# A helical minibinder against a conserved domain protein from delta proteobacterium NaphS2

Target sequence: MKDAYQALREHLDCLPAGFPATESGVEIRILKRLFTPEEATLAVHLRPKLEQVGIIAERAGMTEQEMSPLLQEMTRKGLIFSIETEQRPPVYMASQFVVGIWEYHVNDLDEEFVKDMQEYCQYWKGGF

Starting binder sequence: HNKILKELKELYEFQKEFLKEISKEPDITKKTIRKTYRKVKKKAPNVSEPLAEAFLKTMLNALN

Co-folded model of the target and the binder:
């Protein structure tokens, strides 16, 4: 059975910005720091399209009542994008690692996260 | 890497402002996305142009 963080890495890698694997596994450490196992399992059901909770919940085999608070919390944490107005129900989309997740955590840095991000940047540059 | 951190902070603020402004629109369309992008871009002169354009493309492609 595939690990939730491996599935999440592959999911993010399918988005235009990519999220390649590394020899050291630093990309998995970064994901484990940002996502709970439950969030990683849920995130692979989002797409790079704006969708209401019902569509995502059906895909994930969950009820809207179960999913909605999880999507709201993941939005607050900067793990996914959401747009909500008074006139329309909220819509959600997958967030890429770059132009998305990374910059949303720019104010939550600590020493270990900075080290991991610096290491990953070197792999990314070397991979191009 | 201080340059990278500064670029990420500018991108973060740009995206937050974009999401705030687009939520005021009655509809999310290519027209309102481009309108909002131009409005927010004027307020964010220091955001990386390639990163801002990547965000715009992401939002335009997010429409069904």

The binder's first helix lies along target Trp102, Glu103, Tyr104 and Val106 and continues to Ile83. The following loop meets target Arg88, while the third helix reaches target Val99, Gln96, Met93, Lys49 and Leu50. Below, residues numbered above 64 belong to the target, and the rest to the binder unless labelled otherwise.

All structures and outcomes here come from computational prediction and assessment of the interface, not from measurement. Each mutant is built on, and compared with, the best design so far, called the baseline.

## Leu8Gln, Tyr12Val, Glu25Gln and Ala54Trp

On the first helix, Leu8 rests on Trp102 and Glu103, and Tyr12 covers Glu103, Tyr104 and Val106. Glu25 makes a backbone hydrogen bond to Arg88, and Ala54 grazes Val99.

The mutant comes out behind in the prediction. Trp54 packs against Val99, and Gln8 and Gln25 find hydrogen bonds, but Gln8 leaves Trp102, Val12 retains only Glu103, and Gln15 loses its bond to Glu103. Reduced nonpolar coverage may outweigh the gains.

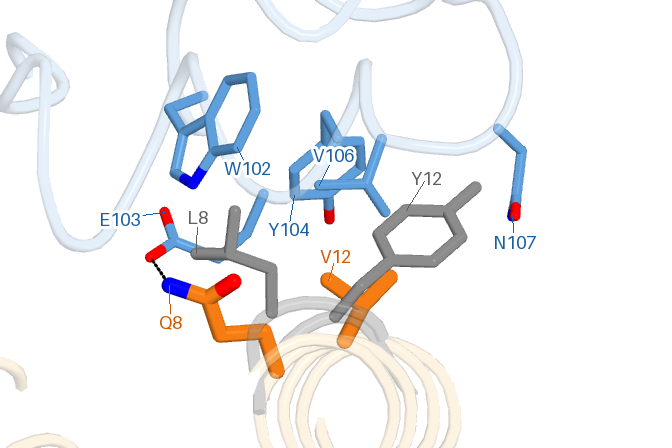
Leu8Gln and Tyr12Val near target Trp102, Glu103, Tyr104 and Val106, with old side chains gray, new ones orange and target residues blue. These views use one predicted model apiece and draw its polar contacts as dashes; some don't hold up in repeat predictions, and the text doesn't count them.

## Lys16Phe, Ser23Lys, Asp27Gln and Ile28Met

Ile28, in the loop, sits against Ile83 and Arg88. The others make only glancing contact: Lys16 with Tyr104, Ser23 with target residues 83 to 85, and Asp27 with Arg88.

This combination falls far behind, with no reliably predicted placement on the target. Without dependable contacts, no single change can be blamed.

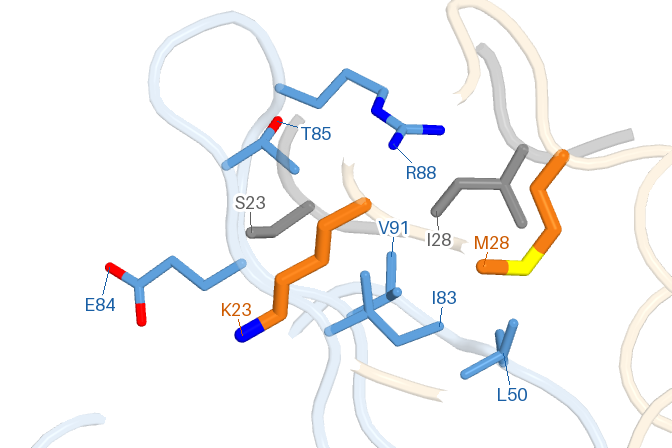
Ile28Met and Ser23Lys beside target Ile83, Glu84, Thr85 and Arg88.

## Leu19Trp and Thr58Ala

Leu19 packs against Ile83 from the first helix, and Thr58 hydrogen-bonds to Gln96 from the third.

The prediction puts the pair far behind and leaves the binding mode uncertain. Tryptophan may be too bulky here, and alanine lacks threonine's hydroxyl; either could be responsible.

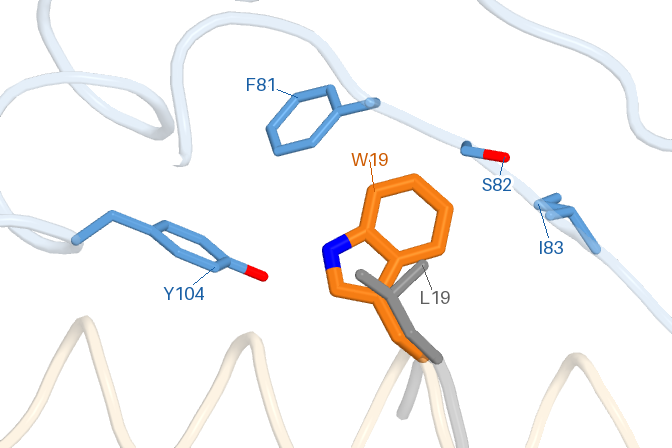
Leu19Trp near target Phe81, Ile83 and Tyr104.

## Met59Val

Met59, on the third helix, leans on Met93.

The mutant comes out level with the baseline and is not kept. Val59 contacts Phe81 instead, and small gains appear elsewhere, including a salt bridge from Asp27 to Arg88. In this setting, one hydrophobic contact seems to substitute for another.

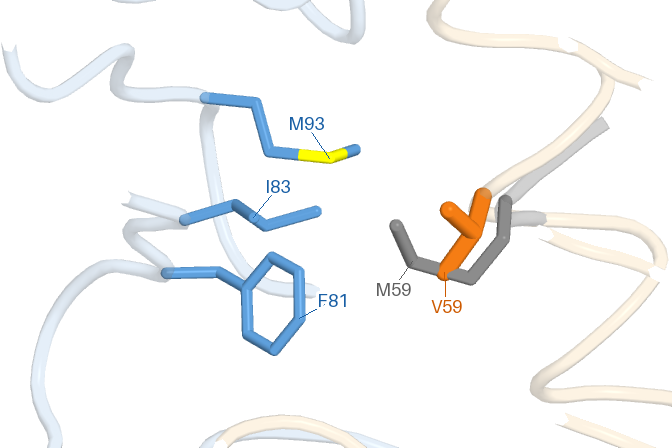
Met59Val among target Phe81, Ile83 and Met93.

## Leu8Tyr

Leu8 lies against Trp102 and Glu103.

The prediction is essentially a tie, so leucine stays. Tyr8 keeps both partners and adds Val98, while Ile4 loses Trp102 and Tyr12 loses Val106. The ring apparently fits, but at some cost to its neighbors.

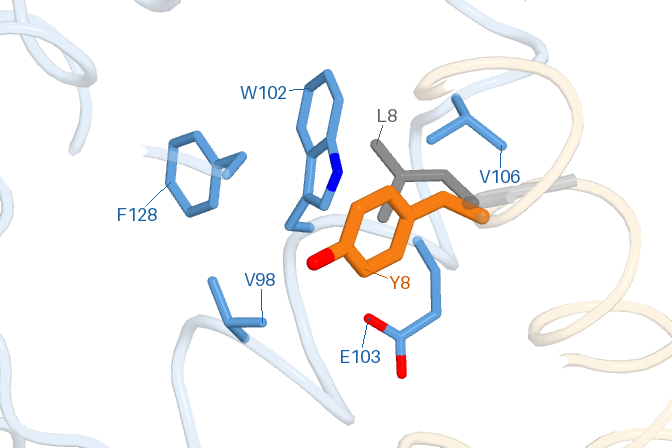
Leu8Tyr beside target Val98, Trp102 and Glu103.

## Leu5Met and Ala54Met

Leu5 touches Val106 near the start of the first helix, while Ala54, on the third, scarcely reaches Val99.

Together the changes come out ahead in the prediction, and both enter the baseline. Met5 spans Val106 and Leu109, Met54 packs against Val99, and Asp27 gains a salt bridge with Arg88. Long, flexible nonpolar side chains plausibly reach more hydrophobic surface, though their separate contributions are unknown.

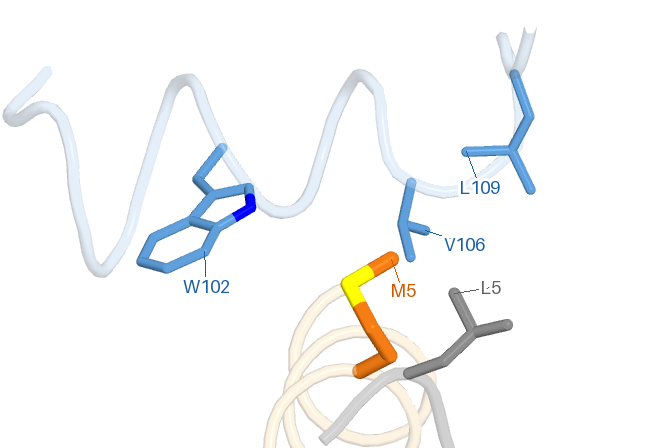
Leu5Met near target Trp102, Val106 and Leu109.

## Lys9Arg and Ala62Gly

Lys9 rests on Val106. Ala62, late in the third helix, packs against target Leu50 and Met93 and shares a backbone hydrogen bond with that leucine.

The mutant ends up behind the baseline. Arg9 keeps Val106, and Gly62 keeps the backbone bond but loses the packing. Asn61 and Leu63 also lose their bonds to target Lys49, suggesting a looser helix end.

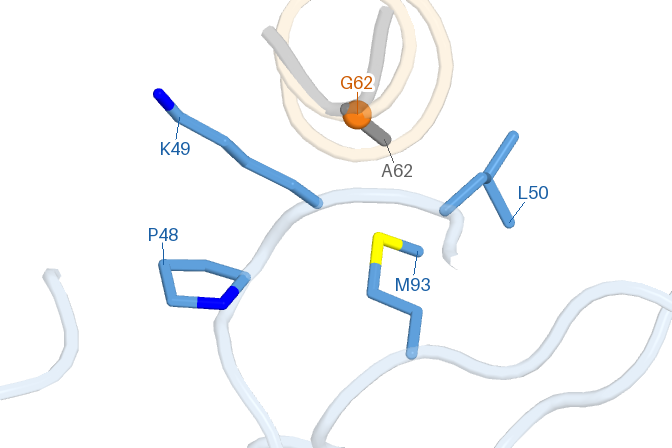
Ala62Gly beside target Pro48, Lys49, Leu50 and Met93.

## Ala62Gly

Here the only loss of side-chain atoms is the methyl group of Ala62, which nestles against target Leu50 and Met93.

This mutant also comes out behind, so glycine suffices for a setback without Lys9Arg. The packing again disappears, as does the bond from Asn61 to target Lys49. Glycine probably leaves a gap and makes the helix more flexible.

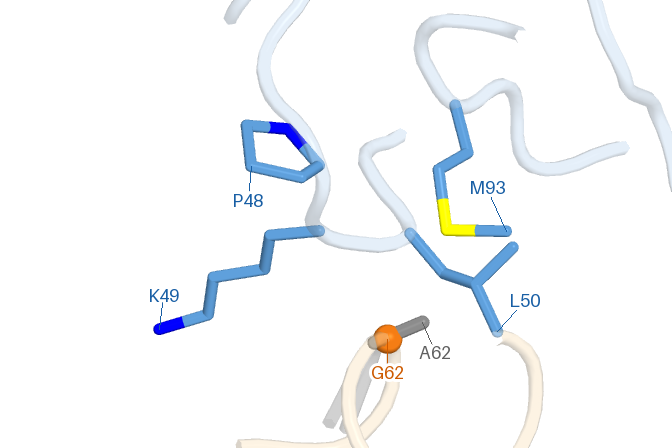
Ala62Gly alone, with target Lys49, Leu50 and Met93.

## Lys9Arg, Leu11Met, Ser23Val and Met54Lys

Lys9 contacts Val106, Leu11 contacts Val99 and Glu103, and Met54 also covers Val99. Ser23 skims target residues 84 to 86.

In the prediction this set lands far behind. Arg9 holds its contact and Val23 remains peripheral, but Met11 and Lys54 both give up packing on Val99, and Gln15 packs less well. Uncovering that valine and placing a charge nearby is a plausible cause.

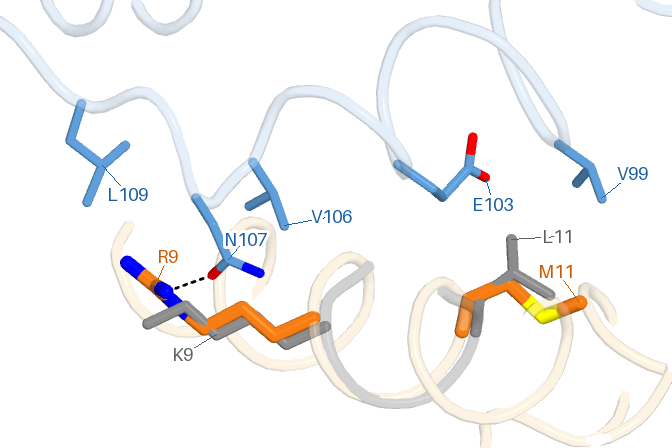
Leu11Met and Lys9Arg near target Val99, Glu103 and Val106.

## Ala62Val

Ala62 meets target Leu50 through both backbone and side chain, and touches Met93.

Valine comes out far behind, and the complex cannot be modelled with confidence. Its branched side chain probably crowds a spot where the backbones approach closely. With glycine also behind, alanine looks like the size this niche accepts.

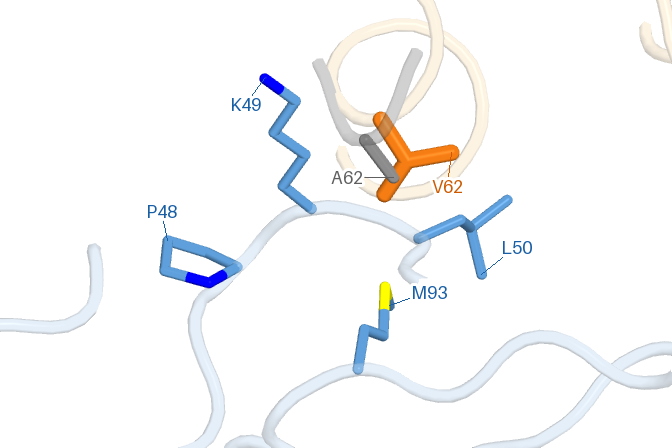
Ala62Val next to target Pro48, Lys49, Leu50 and Met93.

## His1Ser

His1, at the binder's amino terminus, brushes Val114 and Gln118.

The mutant comes out ahead and becomes the baseline. Ser1 only grazes Gln118, and Pro26 and Asp27 lose their links to Arg88, so the contacts do not explain the gain. Serine often caps helices well, which might contribute.

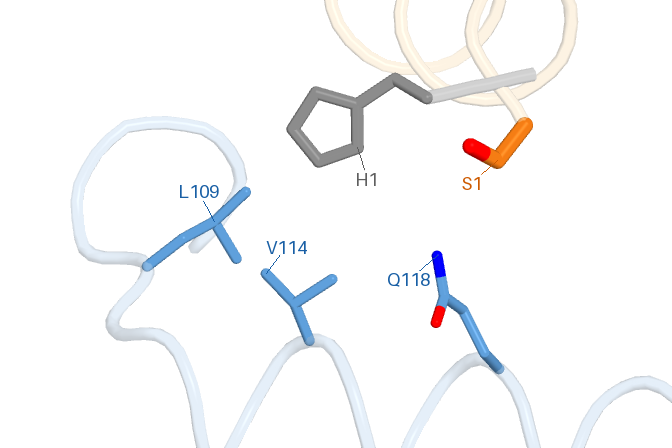
His1Ser near target Leu109, Val114 and Gln118.

## Met5Ala, Ser23Val, Glu25Leu and Leu51Gln

In this baseline, Met5 packs against Leu109 and Leu51 against Phe128. Ser23 hydrogen-bonds to the backbone of Glu84, and the backbone of Glu25 bonds to Arg88.

The four changes leave the design far behind in the prediction. Ala5 hardly reaches the target, Gln51 trades Phe128 for Val99, and Val23 and Leu25 lose the hydrogen bonds. Weakening both ends of the first helix may explain the drop.

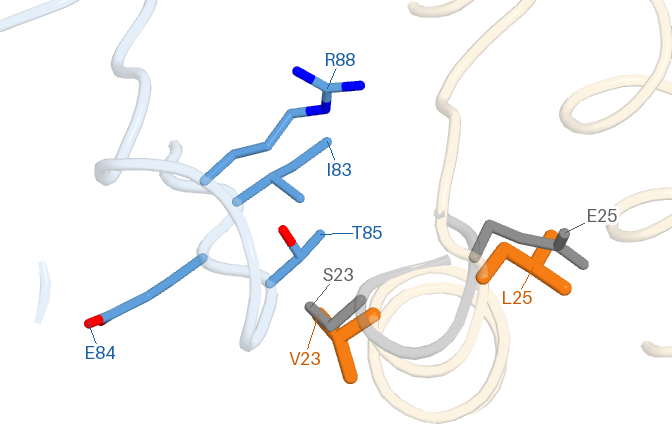
Ser23Val and Glu25Leu beside target Glu84, Thr85 and Arg88.

## Leu8Lys and Tyr12Trp

Leu8 and Tyr12, one turn apart, together cover Trp102, Glu103, Tyr104 and Val106.

The pair comes out far behind. Both new residues keep the old partners, and Lys8 adds a salt bridge to Glu103, but Gln15 loses its hold on that glutamate and Ile4 leaves Trp102. Lysine may compete with Gln15, or tryptophan may shift the helix.

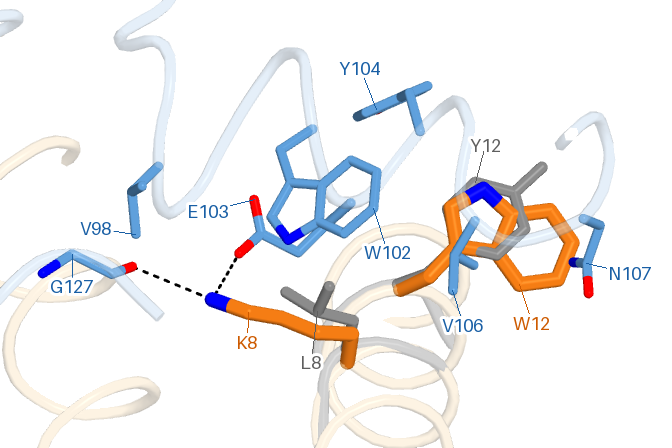
Leu8Lys and Tyr12Trp against target Trp102, Glu103, Tyr104 and Val106.

## Gln15Trp

Gln15, midway along the first helix, hydrogen-bonds to Glu103 and packs against it and Tyr104.

This single change puts the mutant far behind. Trp15 contacts Phe81 and Tyr104 but abandons Glu103. The likely cost is a carboxylate deprived of a polar partner, which extra aromatic contact does not repay.

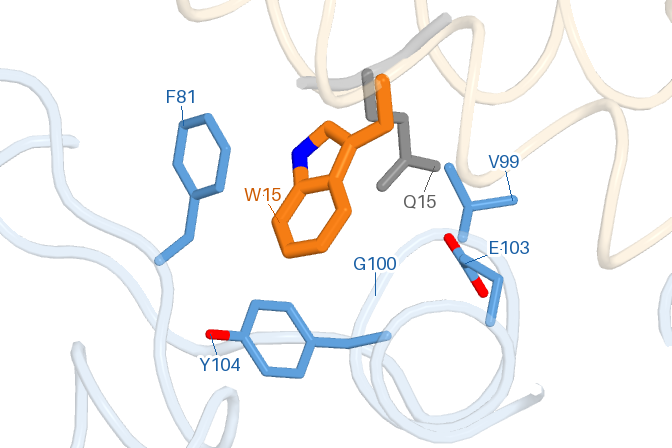
Gln15Trp among target Phe81, Glu103 and Tyr104.

## Lys16Glu, Ser23Glu, Glu25Lys and Pro50Arg

Lys16 lightly touches Tyr104, Ser23 bonds to the Glu84 backbone, and Glu25 bonds through its backbone to Arg88. Binder Pro50, on the third helix, has no consistent partner.

The mutant comes out ahead in the prediction, and all four changes are carried forward. Glu16 hydrogen-bonds to Tyr104 and packs against it. Glu23 keeps the Glu84 bond while adding packing on Ile83 and Glu84, and Arg50 bonds to the backbones of Gly126 and Gly127. Lys25 merely skims Thr85, and Leu51 leaves Phe128. Long polar side chains reaching new partners probably account for the gain.

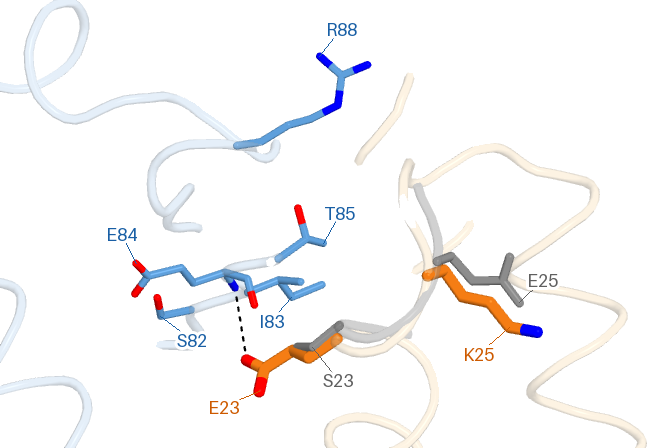
Ser23Glu and Glu25Lys near target Ile83, Glu84, Thr85 and Arg88.

## Lys25Glu

Lys25, in the loop, has only a faint contact with Thr85.

Restoring glutamate leaves the prediction about even, and lysine is retained. Glu25 is equally peripheral, so charge here seems unimportant, and the preceding gain probably comes from the other changes.

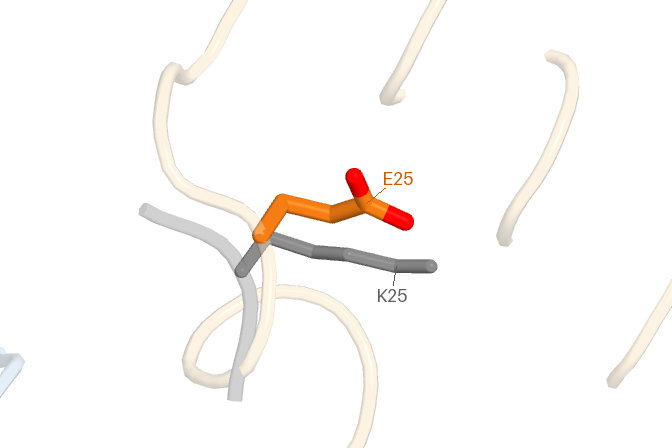
Lys25Glu, with no target residue close enough to be drawn.

## Lys9Trp, Tyr12Asn, Glu16Phe and Thr58Phe

Lys9 touches Val106, and Tyr12 spans Glu103, Tyr104 and Val106. Glu16 hydrogen-bonds to Tyr104, and Thr58 to Gln96.

The result is far behind the baseline. Trp9 keeps Val106, and Phe58 packs widely, against target Pro16, Pro48, Phe81, Met93 and Gln96. However, both hydrogen bonds vanish, Asn12 retains only Glu103, and Phe16 makes no lasting contact. Added bulk apparently cannot offset these losses, particularly around Tyr104.

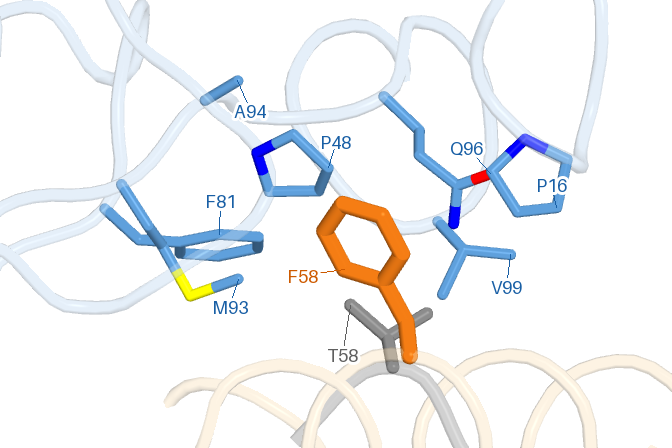
Thr58Phe among target Pro16, Pro48, Phe81, Met93 and Gln96.

## Glu23Leu

Glu23, at the end of the first helix, packs against Ile83 and Glu84 and bonds to the latter's backbone.

Leucine comes out far behind in the prediction. It barely meets the target, and Leu19 and Ile22 lose Ile83 too. The hydrogen bond, which serine also makes but valine and leucine do not, probably holds this hydrophobic stretch in place.

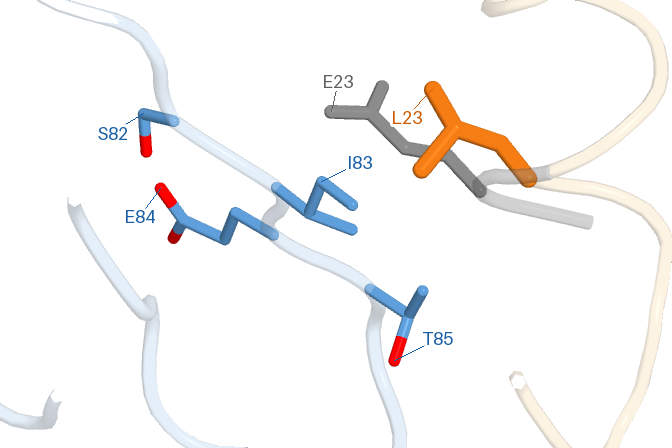
Glu23Leu beside target Ser82, Ile83, Glu84 and Thr85.

## Met59Val in the updated baseline

Met59 now makes only light contact with Ile83 and Met93.

This time the change comes out behind, and methionine stays. Val59 again finds Phe81, but Leu19 loses Ile83 and Ser1 loses a hydrogen bond to Gln118 present in this baseline. The local contact is the same as before, so the outcome seems to depend on how the rest of the binder sits.

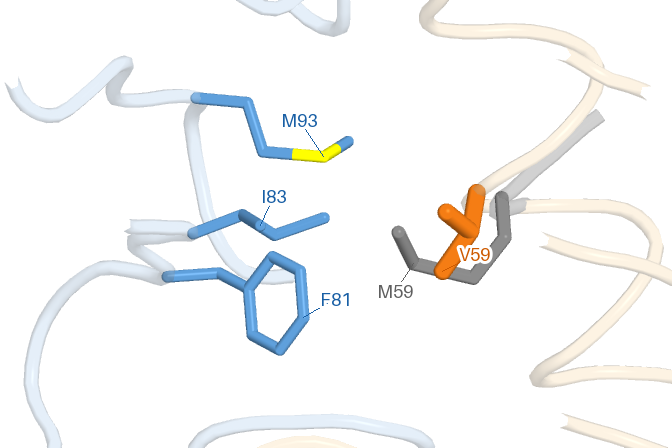
Met59Val in the updated baseline, near target Phe81, Ile83 and Met93.

## The resulting design

The best design carries His1Ser, Leu5Met, Lys16Glu, Ser23Glu, Glu25Lys, Pro50Arg and Ala54Met. It comes out far ahead of the start in the prediction, with a confidently modelled interface.

Final binder sequence: SNKIMKELKELYEFQEEFLKEIEKKPDITKKTIRKTYRKVKKKAPNVSERLAEMFLKTMLNALN

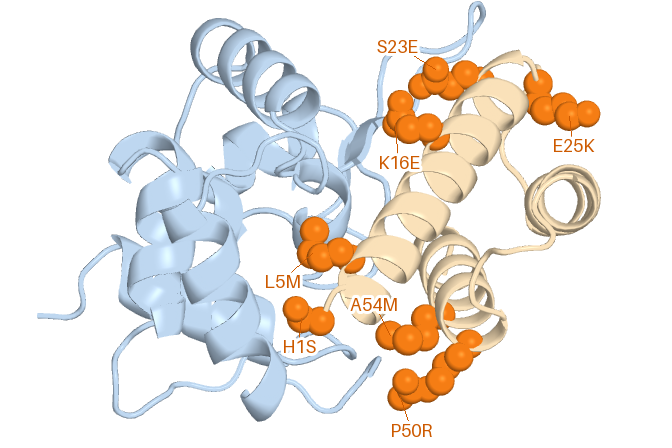
The final complex, with the target pale blue, the binder pale orange and side chains that differ from the start as orange spheres.

## What the target asks of a binder

The predictions favor nonpolar coverage along the first helix: Ile4 and leucine or tyrosine at position 8 on Trp102, Met5 on Val106 and Leu109, Tyr12 across Tyr104 and Val106, and Leu19, Ile22 and loop residue Ile28 on Ile83. Leu11, Met54 and Phe55 cover Val99.

They also favor well-placed polar side chains. Single changes give the clearest support to Gln15, bonded to Glu103, and Glu23, bonded to the Glu84 backbone. Glu16 at Tyr104, Arg50 at Gly126 and Gly127, and Thr58 at Gln96 fit the pattern, although they are changed only in groups. Alanine is preferred at position 62, against target Leu50 and Met93, and serine over histidine at position 1, while position 25 accepts either charge.

The predictions argue against trading these hydrogen bonds for hydrophobic bulk and against shrinking or enlarging Ala62. More tentatively, they discourage uncovering Val99 or putting glutamine or lysine at position 8.